Student: The target is Cupin type-2 domain-containing protein: MRVTRISQAEPFSPVGHEGVGPVRLQGGALTPTSDFTVALSHYLPGAEAQLAPQEAETVYVVLSGELTMSSEGTDEVLTALDSVHFTVGTLRTVTNTTTLPASMLVIRATS

The starting binder is: NKRNKKKSSAKELYEFFRKEGIELYEKLAKELRQGVKSGKLTKEEGEQKIKDAKKQMEDFIALLQ

Folding the sequences together gives this model.
């Protein structure tokens, strides 16, 4: 059993993420995992994960606020406990188009 | 030193997002009160919107503890 306390979660800087503050919950160097990683990401108003293919199978779970997920010509607005799944290679954006911050979990396959 | 930097970086990120969240809420609440004063919103609409925004801000800040 390996616990990450949120106060000790390590920040990191993903490429193509403006105004986004992510922390690693599980699957970083201090918390190695076999099959998936977990991050918590905070999005200020206007923040974006820019259009890019998913490098691995990924699930987002919104925890607070509202985020717009865009992929394959479709936009979906997600709020607390809504979730979305992406296969590897799927082009997507994530944006906070609102006036308040939002937060989501990022669960990503390691392979 | 590496442990101190990591702990400071996490603390700095949380302090920044907490401050931003509070400031964004305060700005929105001010705008909603002005909307009530100008007649764009009823008093009841403004109060409900401020209450909802405050709860959303509080829920966000709870993730930064």
């Amino acid at each position: 059993m390996r616990v990450t306390r949120i106060s000790q979660a390590e920040p990191f800087s993903p490429v193509g993420h403006e105004g986004v503050g992510p922390v690693r919950l599980q699957g970083g160097a201090l918390t190695p995992t076999s099959d998936f990683t977990v991050a918590l990401s905070h999005y200020l108003p206007g923040a974006e994960a820019q259009l890019a293919p998913q490098e691995a199978e990924t699930v987002y779970v919104v925890l607070s606020g509202e985020l717009t997920m865009s992929s394959e010509g479709t936009d979906e607005v997600l709020t607390a406990l809504d979730s979305v799944h992406f296969t590897v290679g799927t082009l997507r954006t994530v944006t906070n188009t609102t006036t308040l911050p939002a937060s989501m979990l990022v669960i990503r396959a390691t392979s | 030193n590496k442990r101190n930097k990591k702990k400071s970086s996490a603390k700095e990120l949380y302090e920044f997002f907490r401050k931003e969240g509070i400031e964004l809420y305060e700005k929105l609440a001010k705008e909603l009160r002005q909307g009530v004063k100008s007649g764009k919103l009823t008093k009841e609409e403004g109060e409900q919107k401020i209450k909802d925004a405050k709860k959303q801000m509080e829920d966000f800040i709870a993730l930064l503890q």

Tutor: Every structure and binding outcome here is computed, not measured.

Student: In the binder's first helix, F17 rests against target G21, H42 and L44, and L28 against target L100. Which binds more tightly, F17E/L28M or the starting design?

Tutor: The starting design, by a wide predicted margin. The mutant cannot be placed reliably. Putting a charge where the ring sat may be costly, though L28M could contribute.

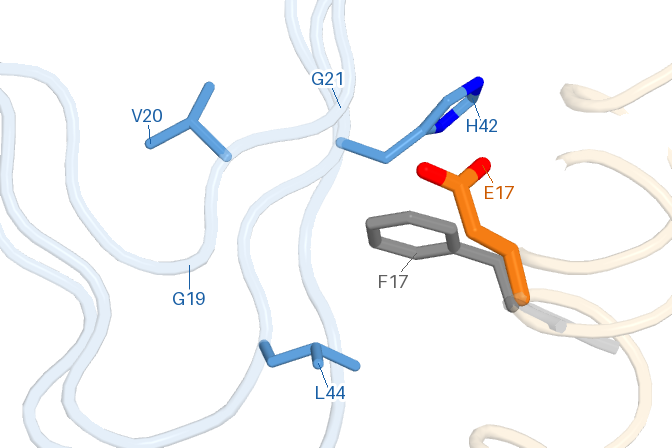
F17E is overlaid on the earlier pose near target G21, H42 and L44, with the old side chain gray, the new orange and target residues blue. In every panel, a dashed line is a polar contact in that particular model; some don't hold up in repeat predictions, and the text doesn't count them.

Student: Binder Y14 hydrogen-bonds to the target's I6 backbone and contacts its I6, S7 and V23; Y25 grazes target L100. Does Y14V/Y25L bind more tightly?

Tutor: No, far less tightly, the prediction says. Its placement is uncertain, so contacts cannot explain why.

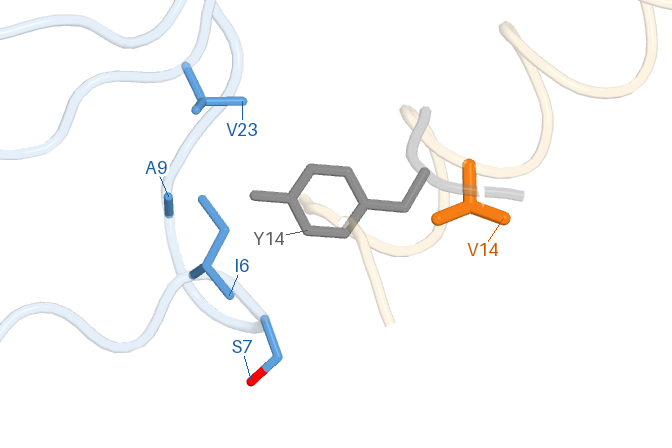
Y14V is shown near target I6, S7 and V23.

Student: What is the expected effect of N1L/Y14N, changing that same tyrosine and a terminal residue without lasting target contact?

Tutor: It should enhance binding, and becomes the running best. L1 stays free, N14 only brushes target I6 and S7, and binder A10 gains target Q8. A smaller polar residue may let the helix settle differently, but neither change is isolated.

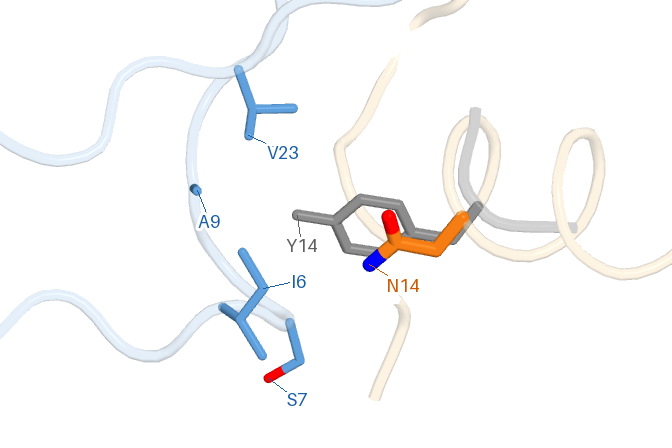
Y14N is shown near target I6, S7 and V23.

Student: Binder L24 lies against target P45 and P101, and L64 against target H42. Is L24R/L64S predicted to be better?

Tutor: No, much worse. R24 keeps both prolines and binder F60 gains target A102, but S64 hardly reaches the histidine. Charge beside nonpolar rings or the lost leucine packing could be responsible.

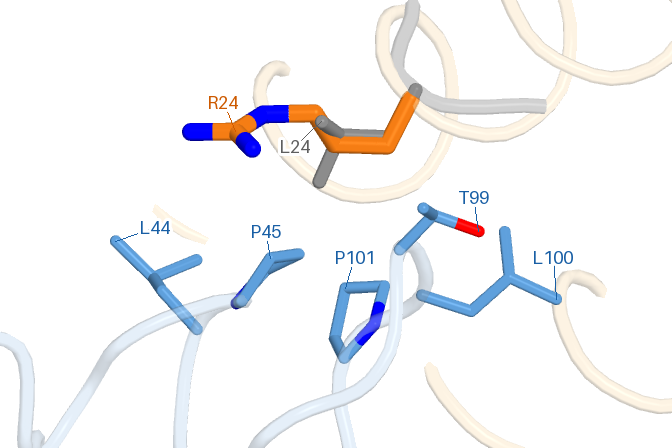
L24R is shown near target P45 and P101.

Student: Binder L28 meets target L100, while F60, in the second helix, meets target H42 and P101. What's the verdict on L28S/F60M?

Tutor: Unfavorable: far weaker predicted binding, with no dependable pose. Losing a leucine and a ring together probably strips away too much nonpolar surface.

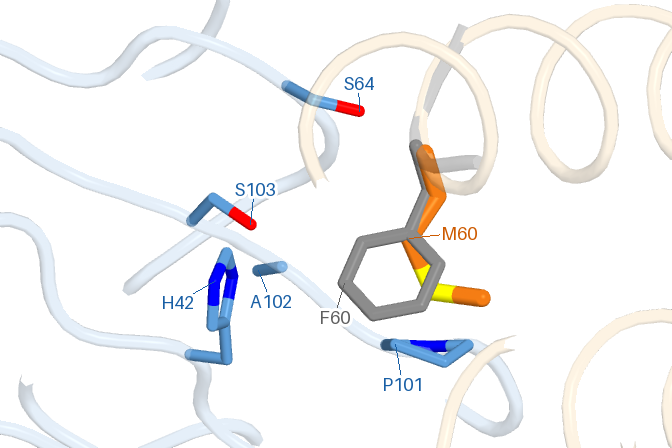
F60M is overlaid on the earlier pose near target H42 and P101.

Student: Binder D59 skims target S64, and binder L63 contacts the target's own L63. Would D59Q/L63Q hurt?

Tutor: Yes, it's predicted to hurt badly. No trustworthy arrangement emerges, but an amide plausibly substitutes poorly in a leucine pairing.

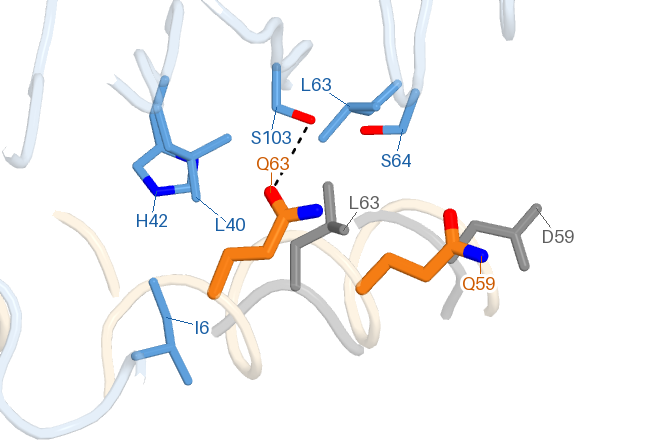
D59Q and L63Q are shown near target L63 and S64.

Student: Binder K11 grazes target S7, and F17 covers target G21, H42 and L44. Which binds more tightly, K11S/F17T or the running best?

Tutor: The running best is predicted far tighter. Neither new residue holds a contact, and binder A10 loses target Q8, although binder Q65 reaches target I6 and S7. Threonine seems too short to replace the ring.

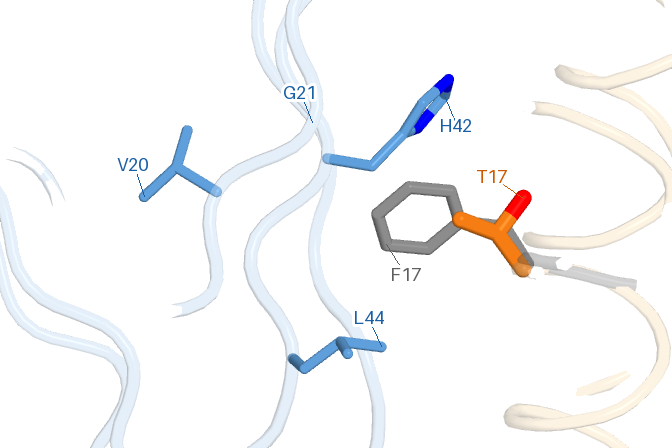
F17T is shown near target G21, H42 and L44.

Student: Does K11M/L28Y, changing the residues beside target S7 and L100, tighten binding?

Tutor: No, predicted binding is about equal, so the running best stays. Both contacts persist, though binder L13 loses target P11. Tyrosine's ring can apparently cover target L100 much as leucine does.

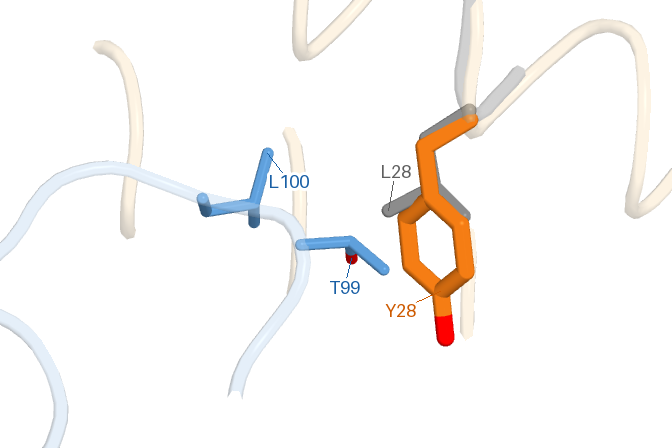
L28Y is shown near target T99 and L100.

Student: K7, in the binder's opening loop, has no stable partner, while L24 meets target P45 and P101. What should K7F/L24A do?

Tutor: It is expected to enhance binding, and both changes carry forward. F7 lies against target P11, while A24 only skims its neighbors. Binder K6, L13 and F60 gain target S13, V23 and A102, respectively. Aromatic rings suit proline, and alanine may allow closer seating; either could explain the gain.

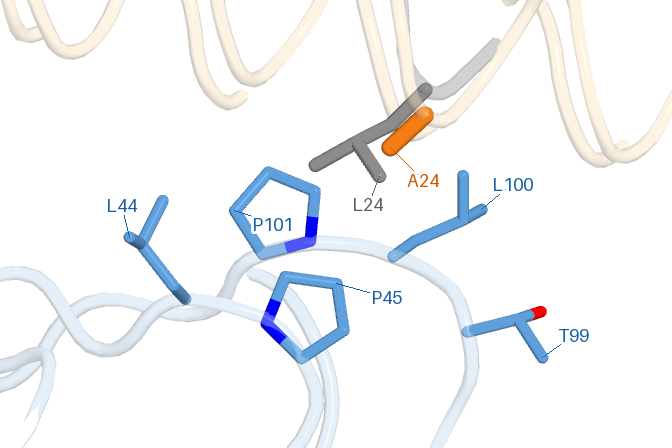
L24A is shown near target P45, L100 and P101.

Student: Binder L28 touches target L100, and F60 now touches target H42, P101 and A102. Is L28S/F60S predicted to be better?

Tutor: No, far worse. S28 makes only glancing contact. S60 keeps target P101, hydrogen-bonding to its backbone and to target S64, but those bonds apparently cannot repay the lost nonpolar packing.

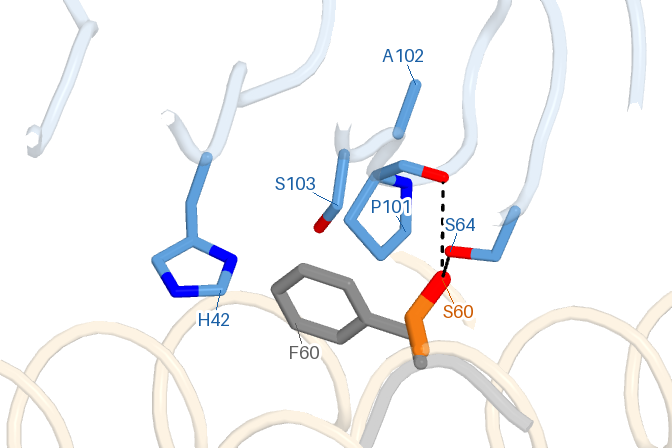
F60S is shown near target H42, S64 and P101.

Student: In the first helix, L13 contacts target P11, G21 and V23, and E20 contacts target L44. What's the verdict on L13K/E20Q?

Tutor: Unfavorable: much weaker computed binding. Q20 keeps its partner, but K13 retains only target V23, and binder F16 loses target L44. Lysine's charge probably suits this nonpolar patch poorly.

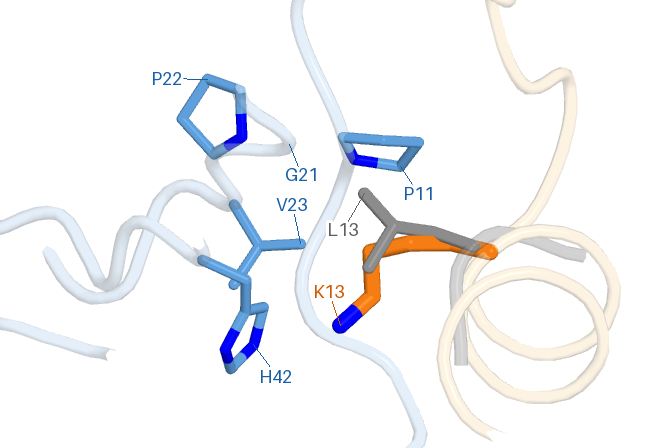
L13K is shown near target P11, G21 and V23.

Student: Would L13M/G35A hurt? It changes that same leucine and a helix glycine with no regular target contact.

Tutor: Yes, it's predicted to hurt. M13 keeps target G21 and V23 but loses P11, and A35 stays unengaged. Flexible methionine may fill the patch less well, though G35A could matter too.

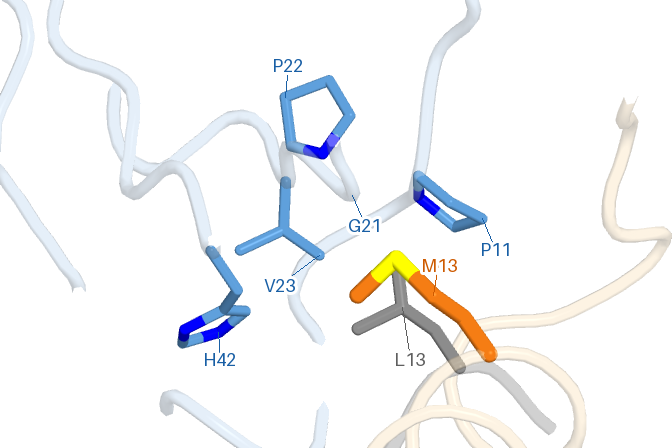
L13M is shown near target P11, G21 and V23.

Student: Binder F60 and L64 both lean on target H42. Which binds more tightly, F60V/L64S or the running best?

Tutor: The running best, by a large computed margin. V60 retains only target P101, and S64 scarcely reaches the histidine. Both replacements look too small to cover it.

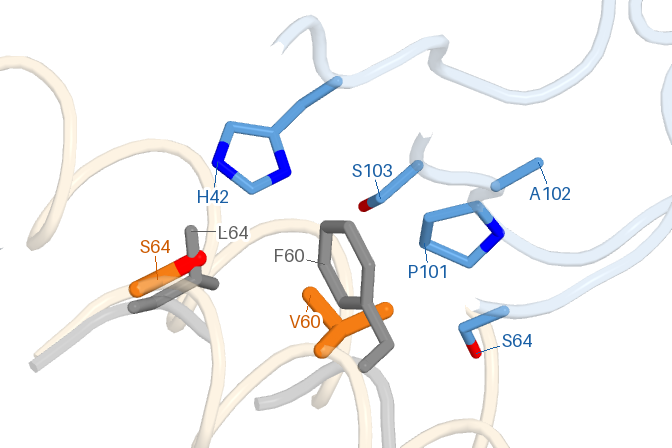
F60V and L64S are shown near target H42 and P101.

Student: In the opening loop, R3 brushes target G19 and S9 brushes target P11. Does R3G/S9T bind more tightly?

Tutor: No, it's modelled as about equally tight and isn't kept. G3 has no lasting contact, and T9 still brushes the proline, suggesting these side chains contribute little.

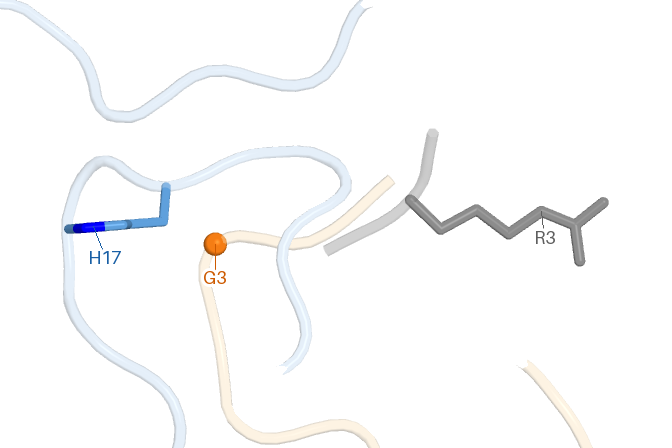
R3G is shown near target H17, with the old binder overlaid on the new pose.

Student: Binder L13 spans target P11, G21 and V23; Q56, in the second helix, meets target G65 and L100. What is expected of L13N/Q56L?

Tutor: It is expected to diminish binding. L56 keeps the same partners, but N13 holds only target P11, so reduced nonpolar coverage there is the likelier cause.

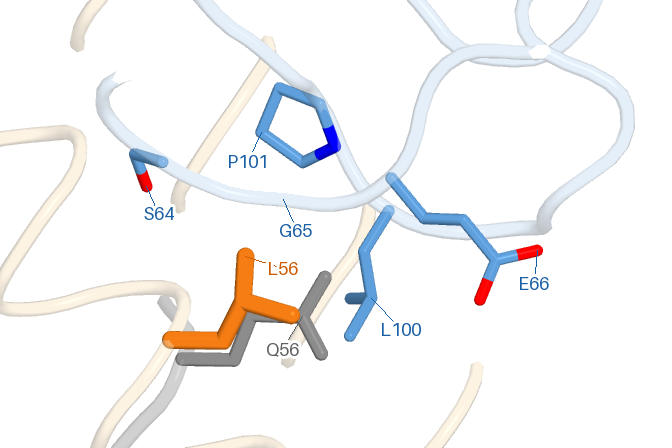
Q56L is shown near target G65 and L100.

Student: Binder F17 sits against target G21, H42 and L44, and binder L63 against target L63. Is F17Q/L63W predicted to be better?

Tutor: No, far worse. Q17 hydrogen-bonds to the backbone of target G19 and H42, and W63 spreads across target I6, L40, L63, S64 and S103. However, the binder shifts, and its K6 and F7 lose their contacts. The new interactions may come at the expense of overall fit.

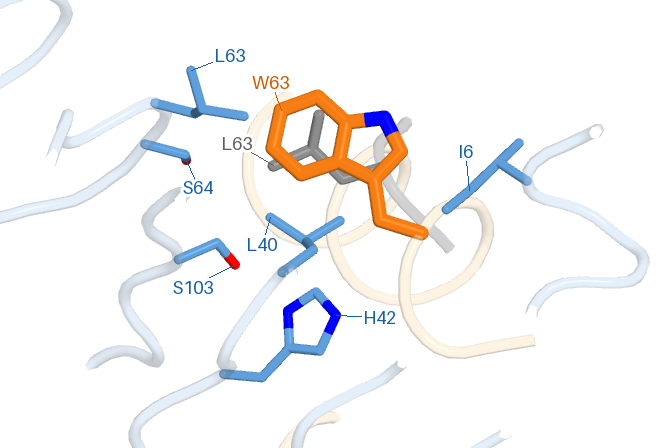
L63W is shown near target I6, L40, H42 and L63.

Student: Binder E20 meets target L44, and F60 meets target H42, P101 and A102. What's the verdict on E20D/F60Y?

Tutor: Unfavorable: weaker predicted binding. Both positions keep their partners, though binder L13 loses target P11. The contacts offer no clear explanation.

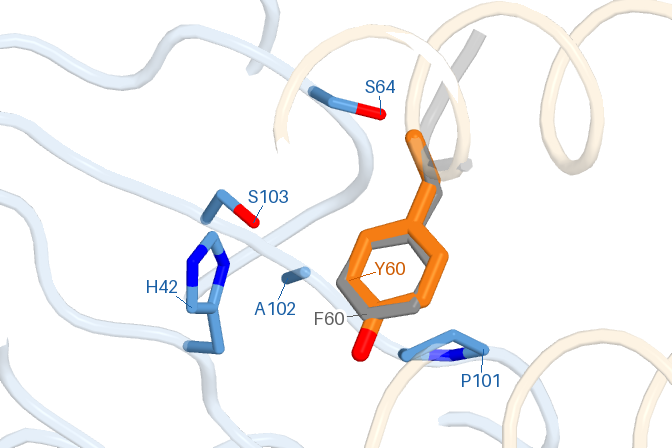
F60Y is shown near target H42, P101 and A102.

Student: Binder L13 covers target P11, G21 and V23, while Y25 grazes target L100. Would L13F/Y25M hurt?

Tutor: No, little effect is predicted, and the running best stands. F13 adds target P22 and H42, and M25 settles against target L100. Binder K6, F16 and F60 lose contacts, perhaps cancelling those gains.

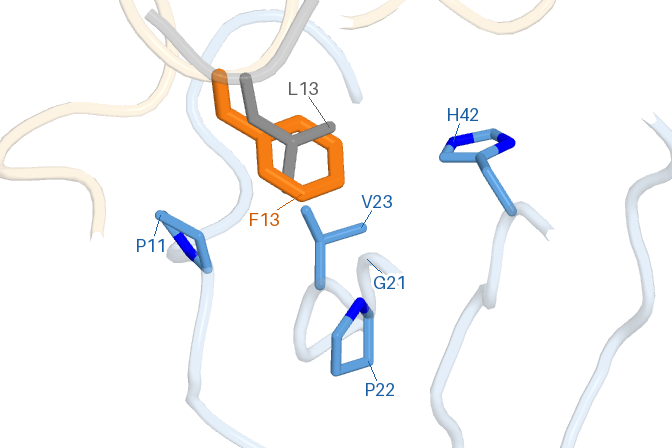
L13F is shown near target P11, P22, V23 and H42.

Student: Which design is best overall?

Tutor: The one carrying N1L/K7F/Y14N/L24A, predicted to bind far better than the start: LKRNKKFSSAKELNEFFRKEGIEAYEKLAKELRQGVKSGKLTKEEGEQKIKDAKKQMEDFIALLQ

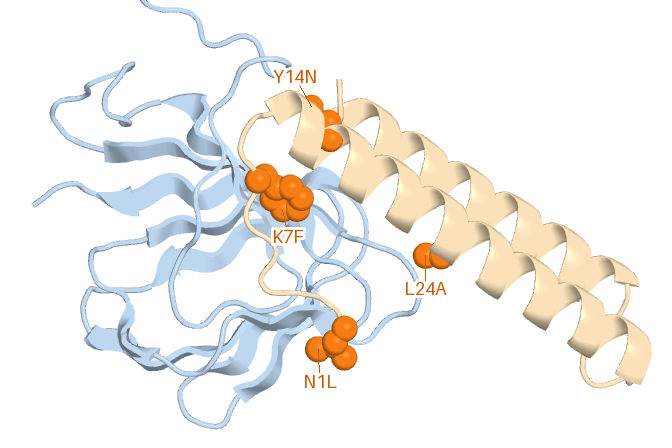
The final complex shows the target in pale blue and the binder in pale orange, with side chains that differ from the start as orange spheres.

Student: What does this target want from a binder?

Tutor: The predictions favor well-fitted nonpolar side chains: F17 against target G21, H42 and L44; F60 against target H42, P101 and A102; and leucine or phenylalanine at 13 over target P11, G21 and V23. They also favor leucine or tyrosine at 28 beside target L100, and leucines at 63 and 64 beside target L63 and H42. Around this core, the best design has an aromatic ring at 7, asparagine at 14 and alanine at 24.

Because the changes come in pairs, each preference is an inference. Still, the predictions argue against charged or small polar residues in the core, and against trading its packing for extra hydrogen bonds.